The target is a TIGR03667 family PPOX class F420-dependent oxidoreductase from Catenulisporales.

Target sequence: MSDSSHVLPDPTTDFGAATRRRLREEEIIWLVTVNSAGVPQPNPVWFLWEPDENDEWGDGSFLIFHKDNAARLRSMRERPTVALHFDGGVHDLEVMVFTGDVEFLAADHPGAGDVPDFEAKYRARAEKYFKTTVGEAMAPYSVATRIRPAKARGF

Starting antibody Fv, numbered sequentially along each chain: VH: EVQLVESGGGLVRPGRSLRLSCTVSGFPASLFTMSWVRQAPGKGLEWISFISNKFYGGTKEYAASVKGRFTISRDDSKNIAYLQMNSLKTEDTAVYYCTRGTPDPQLDSPFDAMEVWGQGTTVTVSS VL: DIQMTQSPSSLSASVGDRVTITCRTSQDISNYLAWYQQKPGKAPKLLIFDASHLKTGVPSRFSGSGSGTVFTLTISSLQPEDFAAYYCQQNYDSRATFGQGTRLEIK

Here is the predicted structure of the unmutated complex.
Amino acid sequence: MSDSSHVLPDPTTDFGAATRRRLREEEIIWLVTVNSAGVPQPNPVWFLWEPDENDEWGDGSFLIFHKDNAARLRSMRERPTVALHFDGGVHDLEVMVFTGDVEFLAADHPGAGDVPDFEAKYRARAEKYFKTTVGEAMAPYSVATRIRPAKARGF
Amino acid sequence: EVQLVESGGGLVRPGRSLRLSCTVSGFPASLFTMSWVRQAPGKGLEWISFISNKFYGGTKEYAASVKGRFTISRDDSKNIAYLQMNSLKTEDTAVYYCTRGTPDPQLDSPFDAMEVWGQGTTVTVSS
Amino acid sequence: DIQMTQSPSSLSASVGDRVTITCRTSQDISNYLAWYQQKPGKAPKLLIFDASHLKTGVPSRFSGSGSGTVFTLTISSLQPEDFAAYYCQQNYDSRATFGQGTRLEIK
């Protein structure tokens, strides 16, 4: 294994290129947390993929916002290992799953509408479906988290 | 533009039925919780029913004062919500408002604040 | 059902005054509380949701605060157009209970 320090698949492969495109362009990812009864809880979330600065491989982390009263906050604090996955794609042949730990960001972290790349990514969706701004649609989502994948798998 | 327009109100005798319609424009109604709220003359606001967005399966709830007599529904292909009101009583006399919930972009709750309101339609139940 | 009690039931104040309306709930509803304004003969309008988030287009003199069981709506400098009824409403559970309302009169 000549480069085992990277999480994302090799960018020179079709799968590695598709992974990076989906991380940049897809608007919904499914976050799977485990509740106190041990039951997996999938939720569709908005996310921003943030590549590490100067990382040619494009490894990075997910920025995800949550409501301050969401039940999954307790789950993630007590059991911080989570899964993230996209839908299966065309004909169910595009599989992409990530596993990693949640880090809670500072309480004064900018909201979704005040992170320029997040705002830009979701501006059209907020207008199209909710007839509002990203800041308004996501105003209740005041808890910022970072999820750095430790593993990525798919085909 | 985002708009809700209620219709179907009128004067009816006790025991009879009416169907209210809420015509929705400017947004896909299936993505939002839709509610009915009424206000009797000189009284406060009373929530009476909601139907959840499609991601929560269109689940329905009713206030105790109308449960068993009123039925909420919607036709998402026509962007219309309905309130079927059976066995009407004089205490059902009110202005009836249709409402749309606030956005729920990450499906965190089917229970939303009521962001958009129609102008209301008046139902009068008397002998 | 979650009981929602507003105080005061009615209030008279002068233009420029600071006005506070309180909503108390019979159980902890976290921050799932909204405030509405209703002018005579008109449909209600959403002012504030999630206890403290101001709806776009609502004047900044309106603010909301609180969590759990006690919530307040504050108007920092009352204007003549603020004559209206005000309602709190919980969206913590499916039954969407409203407070009984507060009527605000301008002296």

Every structure and binding outcome here is a computed prediction, not a measurement.

The first trial puts leucine in place of heavy Phe32, in CDR-H1, and what this does, basically, is reduce predicted binding. The phenylalanine packs against Phe130 on a target helix, whereas leucine finds no steady partner, probably because it lacks the ring's reach and flat face. Other contacts shift, with heavy Phe55 meeting the target's Trp30 and Pro44 and light Thr56 losing its hydrogen bond to target Glu136. The starting sequence remains the working design.

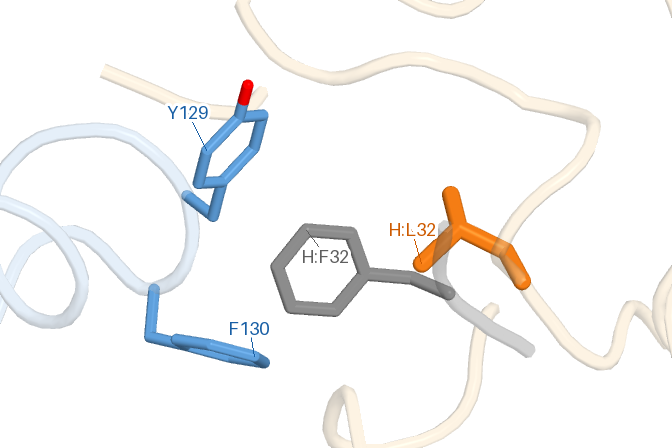
Leucine (orange) in place of heavy Phe32 (gray), with the target's Tyr129 and Phe130 in blue. Only one of the repeated predictions is pictured each time, with dashes for its possible hydrogen bonds; the text counts only contacts that most of the models share.

Our model suggests that arginine in place of light His53, in CDR-L2, hinders recognition of the target. Histidine rests against the target's Glu136 and Ala139. Arginine keeps to Ala139 and hydrogen bonds to its backbone, but leaves Glu136 without forming the salt bridge their charges might suggest. Light Asp50 also comes away from target Pro140. The compact ring seems to fit better, and it stays.

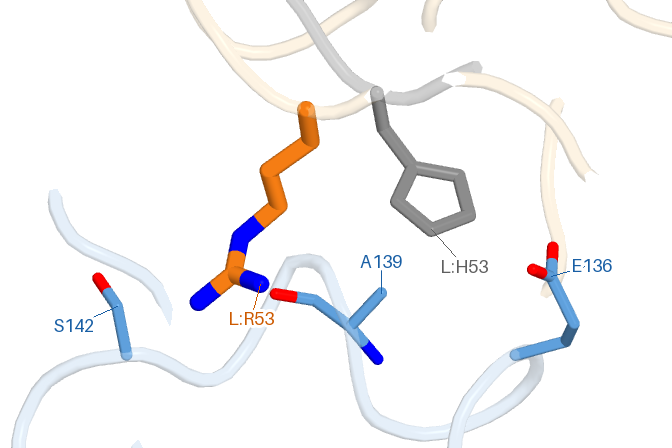
Arginine in place of light His53, with target Glu136, Ala139 and Ser142.

One position along, arginine in place of light Leu54 should make binding no different. Both side chains only graze the target's Glu136, so the added positive charge is presumably too poorly placed to pair with it. Leucine is retained.

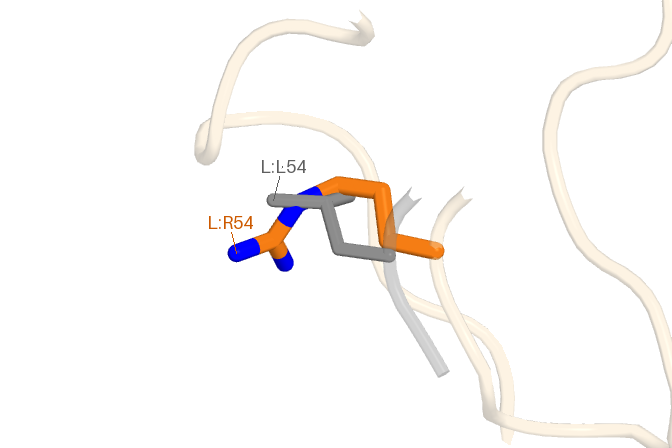
Arginine in place of light Leu54, with no target residue near enough to draw.

When isoleucine is introduced in place of heavy Pro28, predicted binding improves. Proline has no stable contact from this spot in CDR-H1, while isoleucine packs on the target's Tyr129. A branched hydrocarbon against an aromatic ring is a plausible gain, though removing proline may also relax the loop. Light Asp50 and His53 lose their packing on target Pro140 and Ala139, respectively. Ile28 joins the working design.

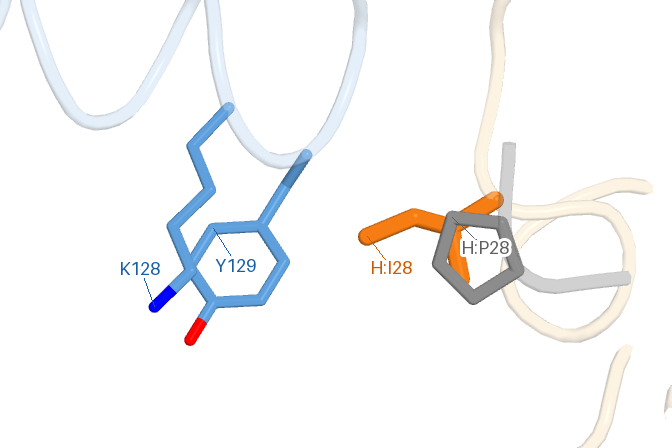
Isoleucine in place of heavy Pro28, with target Lys128 and Tyr129.

Now, when it comes to aspartate in place of heavy Ser109, in CDR-H3, computed binding stays about where it was. Serine hydrogen bonds to the target's Lys67. Aspartate packs against that lysine and forms a salt bridge with it, and light Asp50 pairs with it too. The cost of stripping water from the charges may cancel what the pairing earns, and the serine is kept.

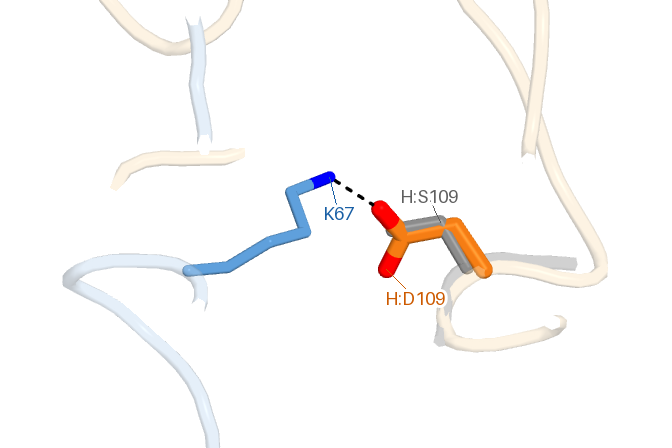
Aspartate in place of heavy Ser109, with target Lys67.

With proline in place of heavy Gly26, the basic effect is a drop in predicted binding. Either residue merely brushes the target's Lys131. Salt bridges actually appear elsewhere, from heavy Asp104 to target Lys67 and from light Lys55 to target Glu136, so the contacts don't explain the decline. Perhaps the start of CDR-H1 needs a backbone shape that glycine allows and proline forbids. Glycine stays.

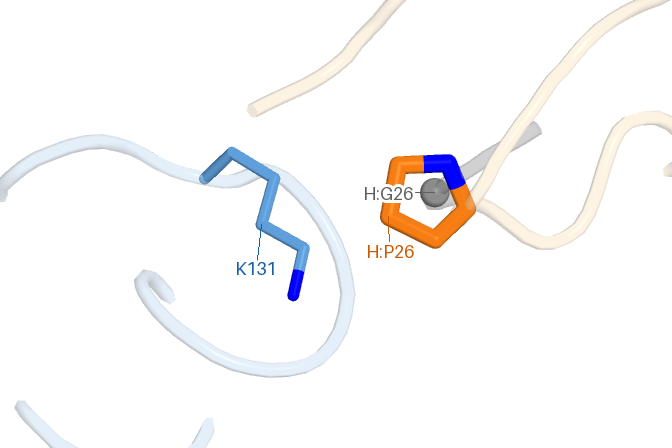
Proline in place of heavy Gly26, with target Lys131 and the old binder laid onto the new pose.

For glutamine in place of light Asn31, the model points to poorer recognition of the target. This CDR-L1 asparagine hydrogen bonds to Asp68 and Asn69 in a target loop and packs on the latter. Glutamine offers the same amide on a longer stalk, yet loses those bonds and only skims Asp68 and Ser142, which suggests that length matters here. Heavy Asp104 picks up the target's Lys67 and Tyr141, apparently without making up the difference. We keep the asparagine.

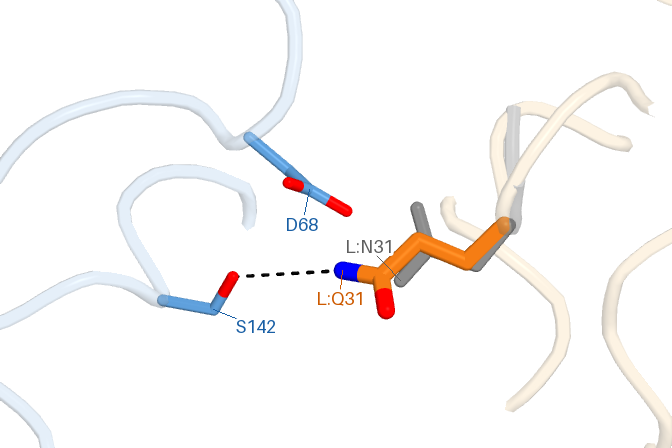
Glutamine in place of light Asn31, with target Asp68 and Ser142 and the old binder laid onto the new pose.

Giving the binder phenylalanine in place of light Tyr32 should leave binding much the same. Both rings lie against the target's Asn69, so the hydroxyl looks dispensable in this design. Heavy Pro105 and Gln106 add packing on target Ala137 and Trp46, respectively, to no clear benefit. The working design keeps tyrosine.

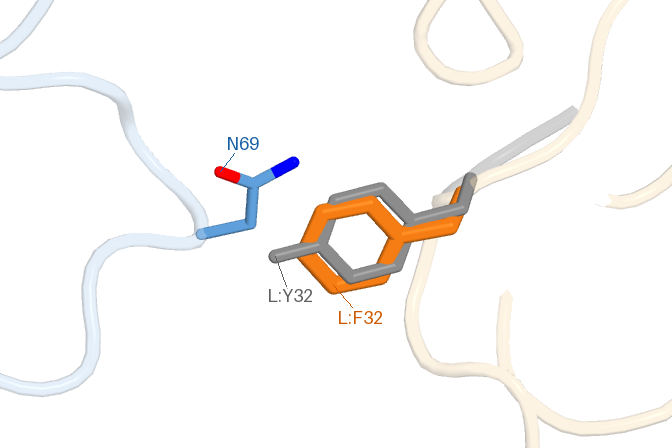
Phenylalanine in place of light Tyr32, with target Asn69.

When leucine goes in place of light Ser30, modelled binding is essentially unchanged. Serine is only at the fringe of the target's Asn69, and leucine makes no lasting contact, while heavy Asp108 stops packing on target Lys67. This polar edge seems to offer a greasy side chain nothing to bury itself against, and the substitution is set aside.

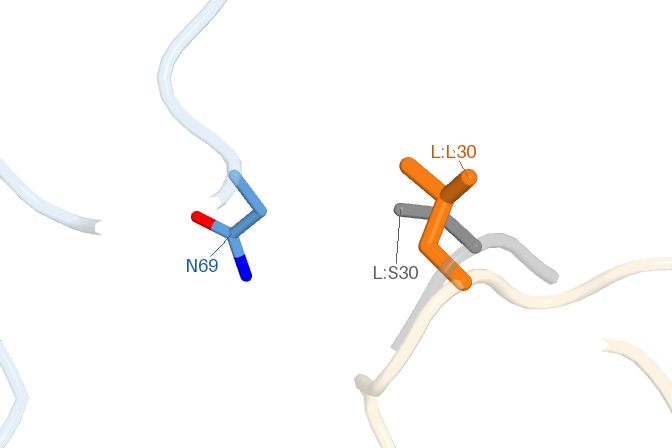
Leucine in place of light Ser30, with target Asn69.

As for serine in place of heavy Asn53, in CDR-H2, predicted binding gets better. Neither residue holds a contact with the target, and heavy Ile28 even loses its packing on target Tyr129, so the contacts give no explanation. The smaller side chain may help the loop settle, but that is a guess. Ser53 is carried forward alongside Ile28.

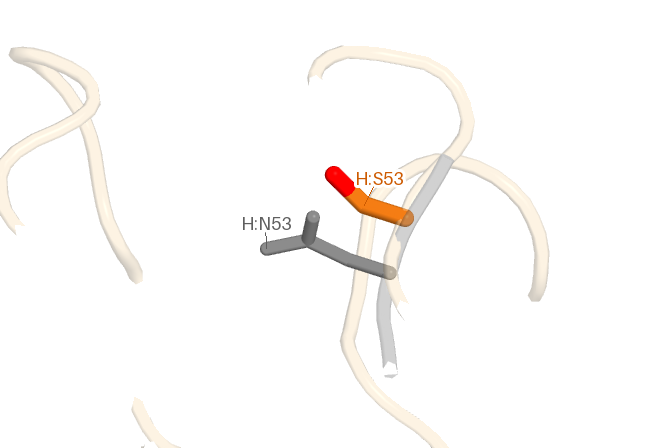
Serine in place of heavy Asn53, with no target residue within drawing range.

What methionine in place of heavy Leu31 does, in effect, is leave predicted binding as it was. Both side chains pack from CDR-H1 onto the target's Tyr129. They are hydrophobic and similar in size, so they probably cover the ring about equally well. Leucine remains in the working design.

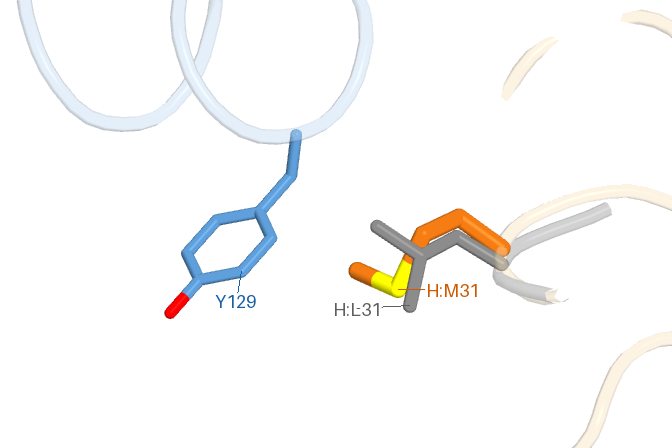
Methionine in place of heavy Leu31, with target Tyr129.

Our model suggests that asparagine in place of heavy Gln106 severely hinders recognition. From the middle of CDR-H3, glutamine packs on the target's Val45 and Tyr141 and hydrogen bonds to the backbone of Trp46 and Phe65. The asparagine variant yields no trustworthy model of the complex, so its contacts cannot be read. An amide one carbon shorter may be harder to seat against those fixed backbone partners. Glutamine is retained.

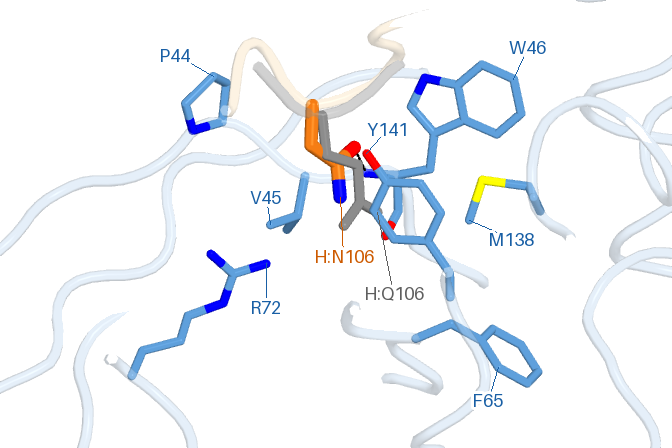
Asparagine in place of heavy Gln106, with target residues including Val45, Trp46, Phe65 and Tyr141.

Further along CDR-H3, asparagine in place of heavy Phe111 should make little difference to binding. Neither side chain engages the target consistently, which is probably why so drastic a change, from aromatic to small and polar, is tolerated. The phenylalanine stays.

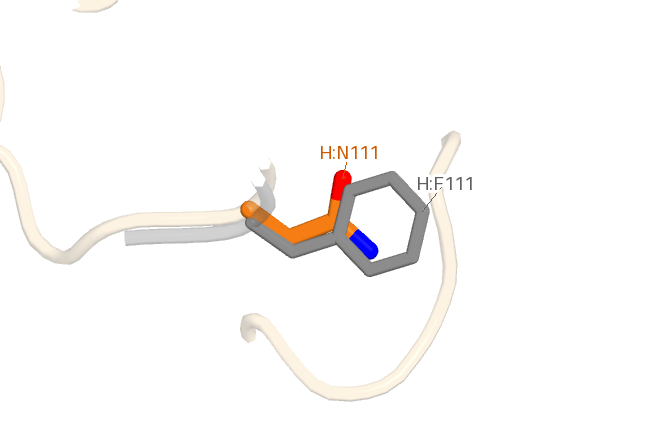
Asparagine in place of heavy Phe111, with no target residue close enough to show.

When tyrosine is introduced in place of heavy Leu31, predicted binding is improved. Like leucine and methionine, it packs on the target's Tyr129, but now heavy Phe55 from CDR-H2 closes on that residue as well. I read this as a small aromatic cluster that the aliphatic side chains do not support. Tyr31 enters the working design.

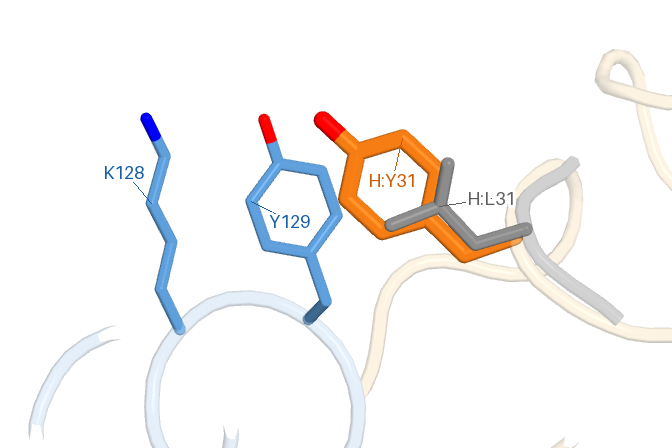
Tyrosine in place of heavy Leu31, with target Lys128 and Tyr129.

Now, with asparagine in place of heavy Gln106 on this Tyr31 background, computed binding gets far worse. This time there is a pose to inspect. Asparagine preserves the packing on target Val45 and Tyr141 and the hydrogen bonds to the backbone of Trp46 and Phe65, and its own backbone bonds to Tyr141. Heavy Pro105 also gains target Ala137. What goes is glutamine's packing on Trp46, which hardly accounts for so large a fall. Both asparagine trials would fit a shorter side chain reaching this site only at some cost to the loop. Glutamine stays.

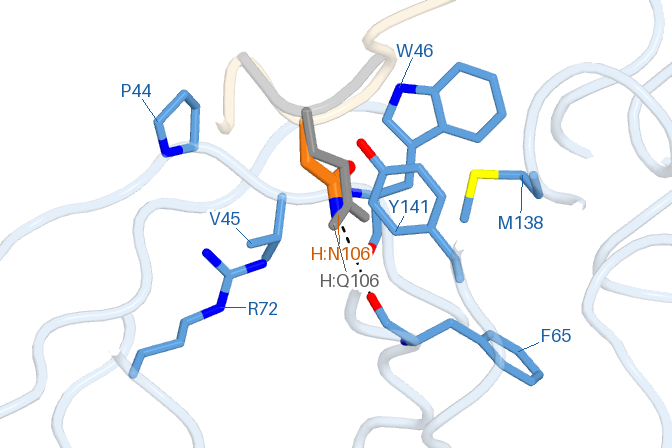
Asparagine in place of heavy Gln106 on the Tyr31 background, with target residues including Val45, Trp46, Phe65 and Tyr141.

The best design overall carries Ile28, Tyr31 and Ser53, all in the heavy chain. It is predicted to bind far better than the starting antibody, and its interface is modelled with confidence.

Final sequence: VH: EVQLVESGGGLVRPGRSLRLSCTVSGFIASYFTMSWVRQAPGKGLEWISFISSKFYGGTKEYAASVKGRFTISRDDSKNIAYLQMNSLKTEDTAVYYCTRGTPDPQLDSPFDAMEVWGQGTTVTVSS VL: DIQMTQSPSSLSASVGDRVTITCRTSQDISNYLAWYQQKPGKAPKLLIFDASHLKTGVPSRFSGSGSGTVFTLTISSLQPEDFAAYYCQQNYDSRATFGQGTRLEIK

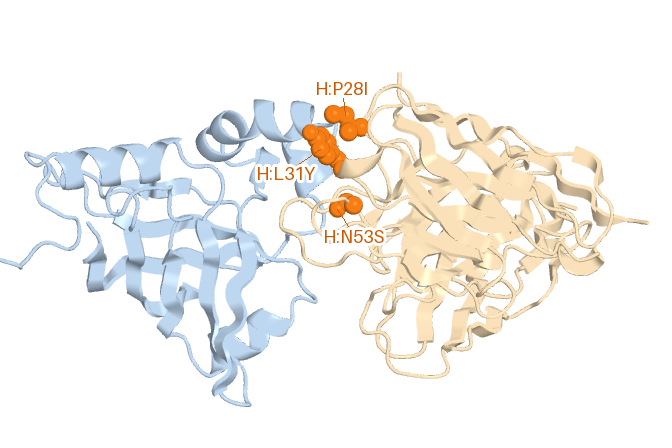
The final complex, with the target in pale blue, the binder in pale orange and the side chains that differ from the start as orange spheres.

Against this target, the predictions favor a CDR-H3 anchored by glutamine at heavy 106, its amide meeting the backbone of target Trp46 and Phe65. Around it, heavy Pro103 packs on the target's Phe130, Pro105 on Trp46, Phe130, Met138 and Tyr141, and Leu107 on Pro44, while Asp108 forms a salt bridge with Arg72. Those neighbors are never varied, so their case rests on the modelled contacts alone.

The target's helical Tyr129 and Phe130 appear to want aromatic partners: tyrosine at heavy 31, joined by Phe55, and phenylalanine at heavy 32. Isoleucine at heavy 28 and serine at heavy 53 are favored too, though neither has a steady target contact in the final model. In the light chain, the predictions prefer a short amide at 31 for target Asp68 and Asn69, accept either tyrosine or phenylalanine at 32, and keep histidine at 53, which ends up beside Phe49 on target Pro140, with Thr56 hydrogen bonding to target Glu136.

They argue most strongly against shortening heavy Gln106, and also against lengthening light Asn31, leucine at heavy 32, proline at heavy 26 and arginine at light 53. Added charge at heavy 109 or light 54 and added hydrophobic bulk at light 30 bring no predicted gain.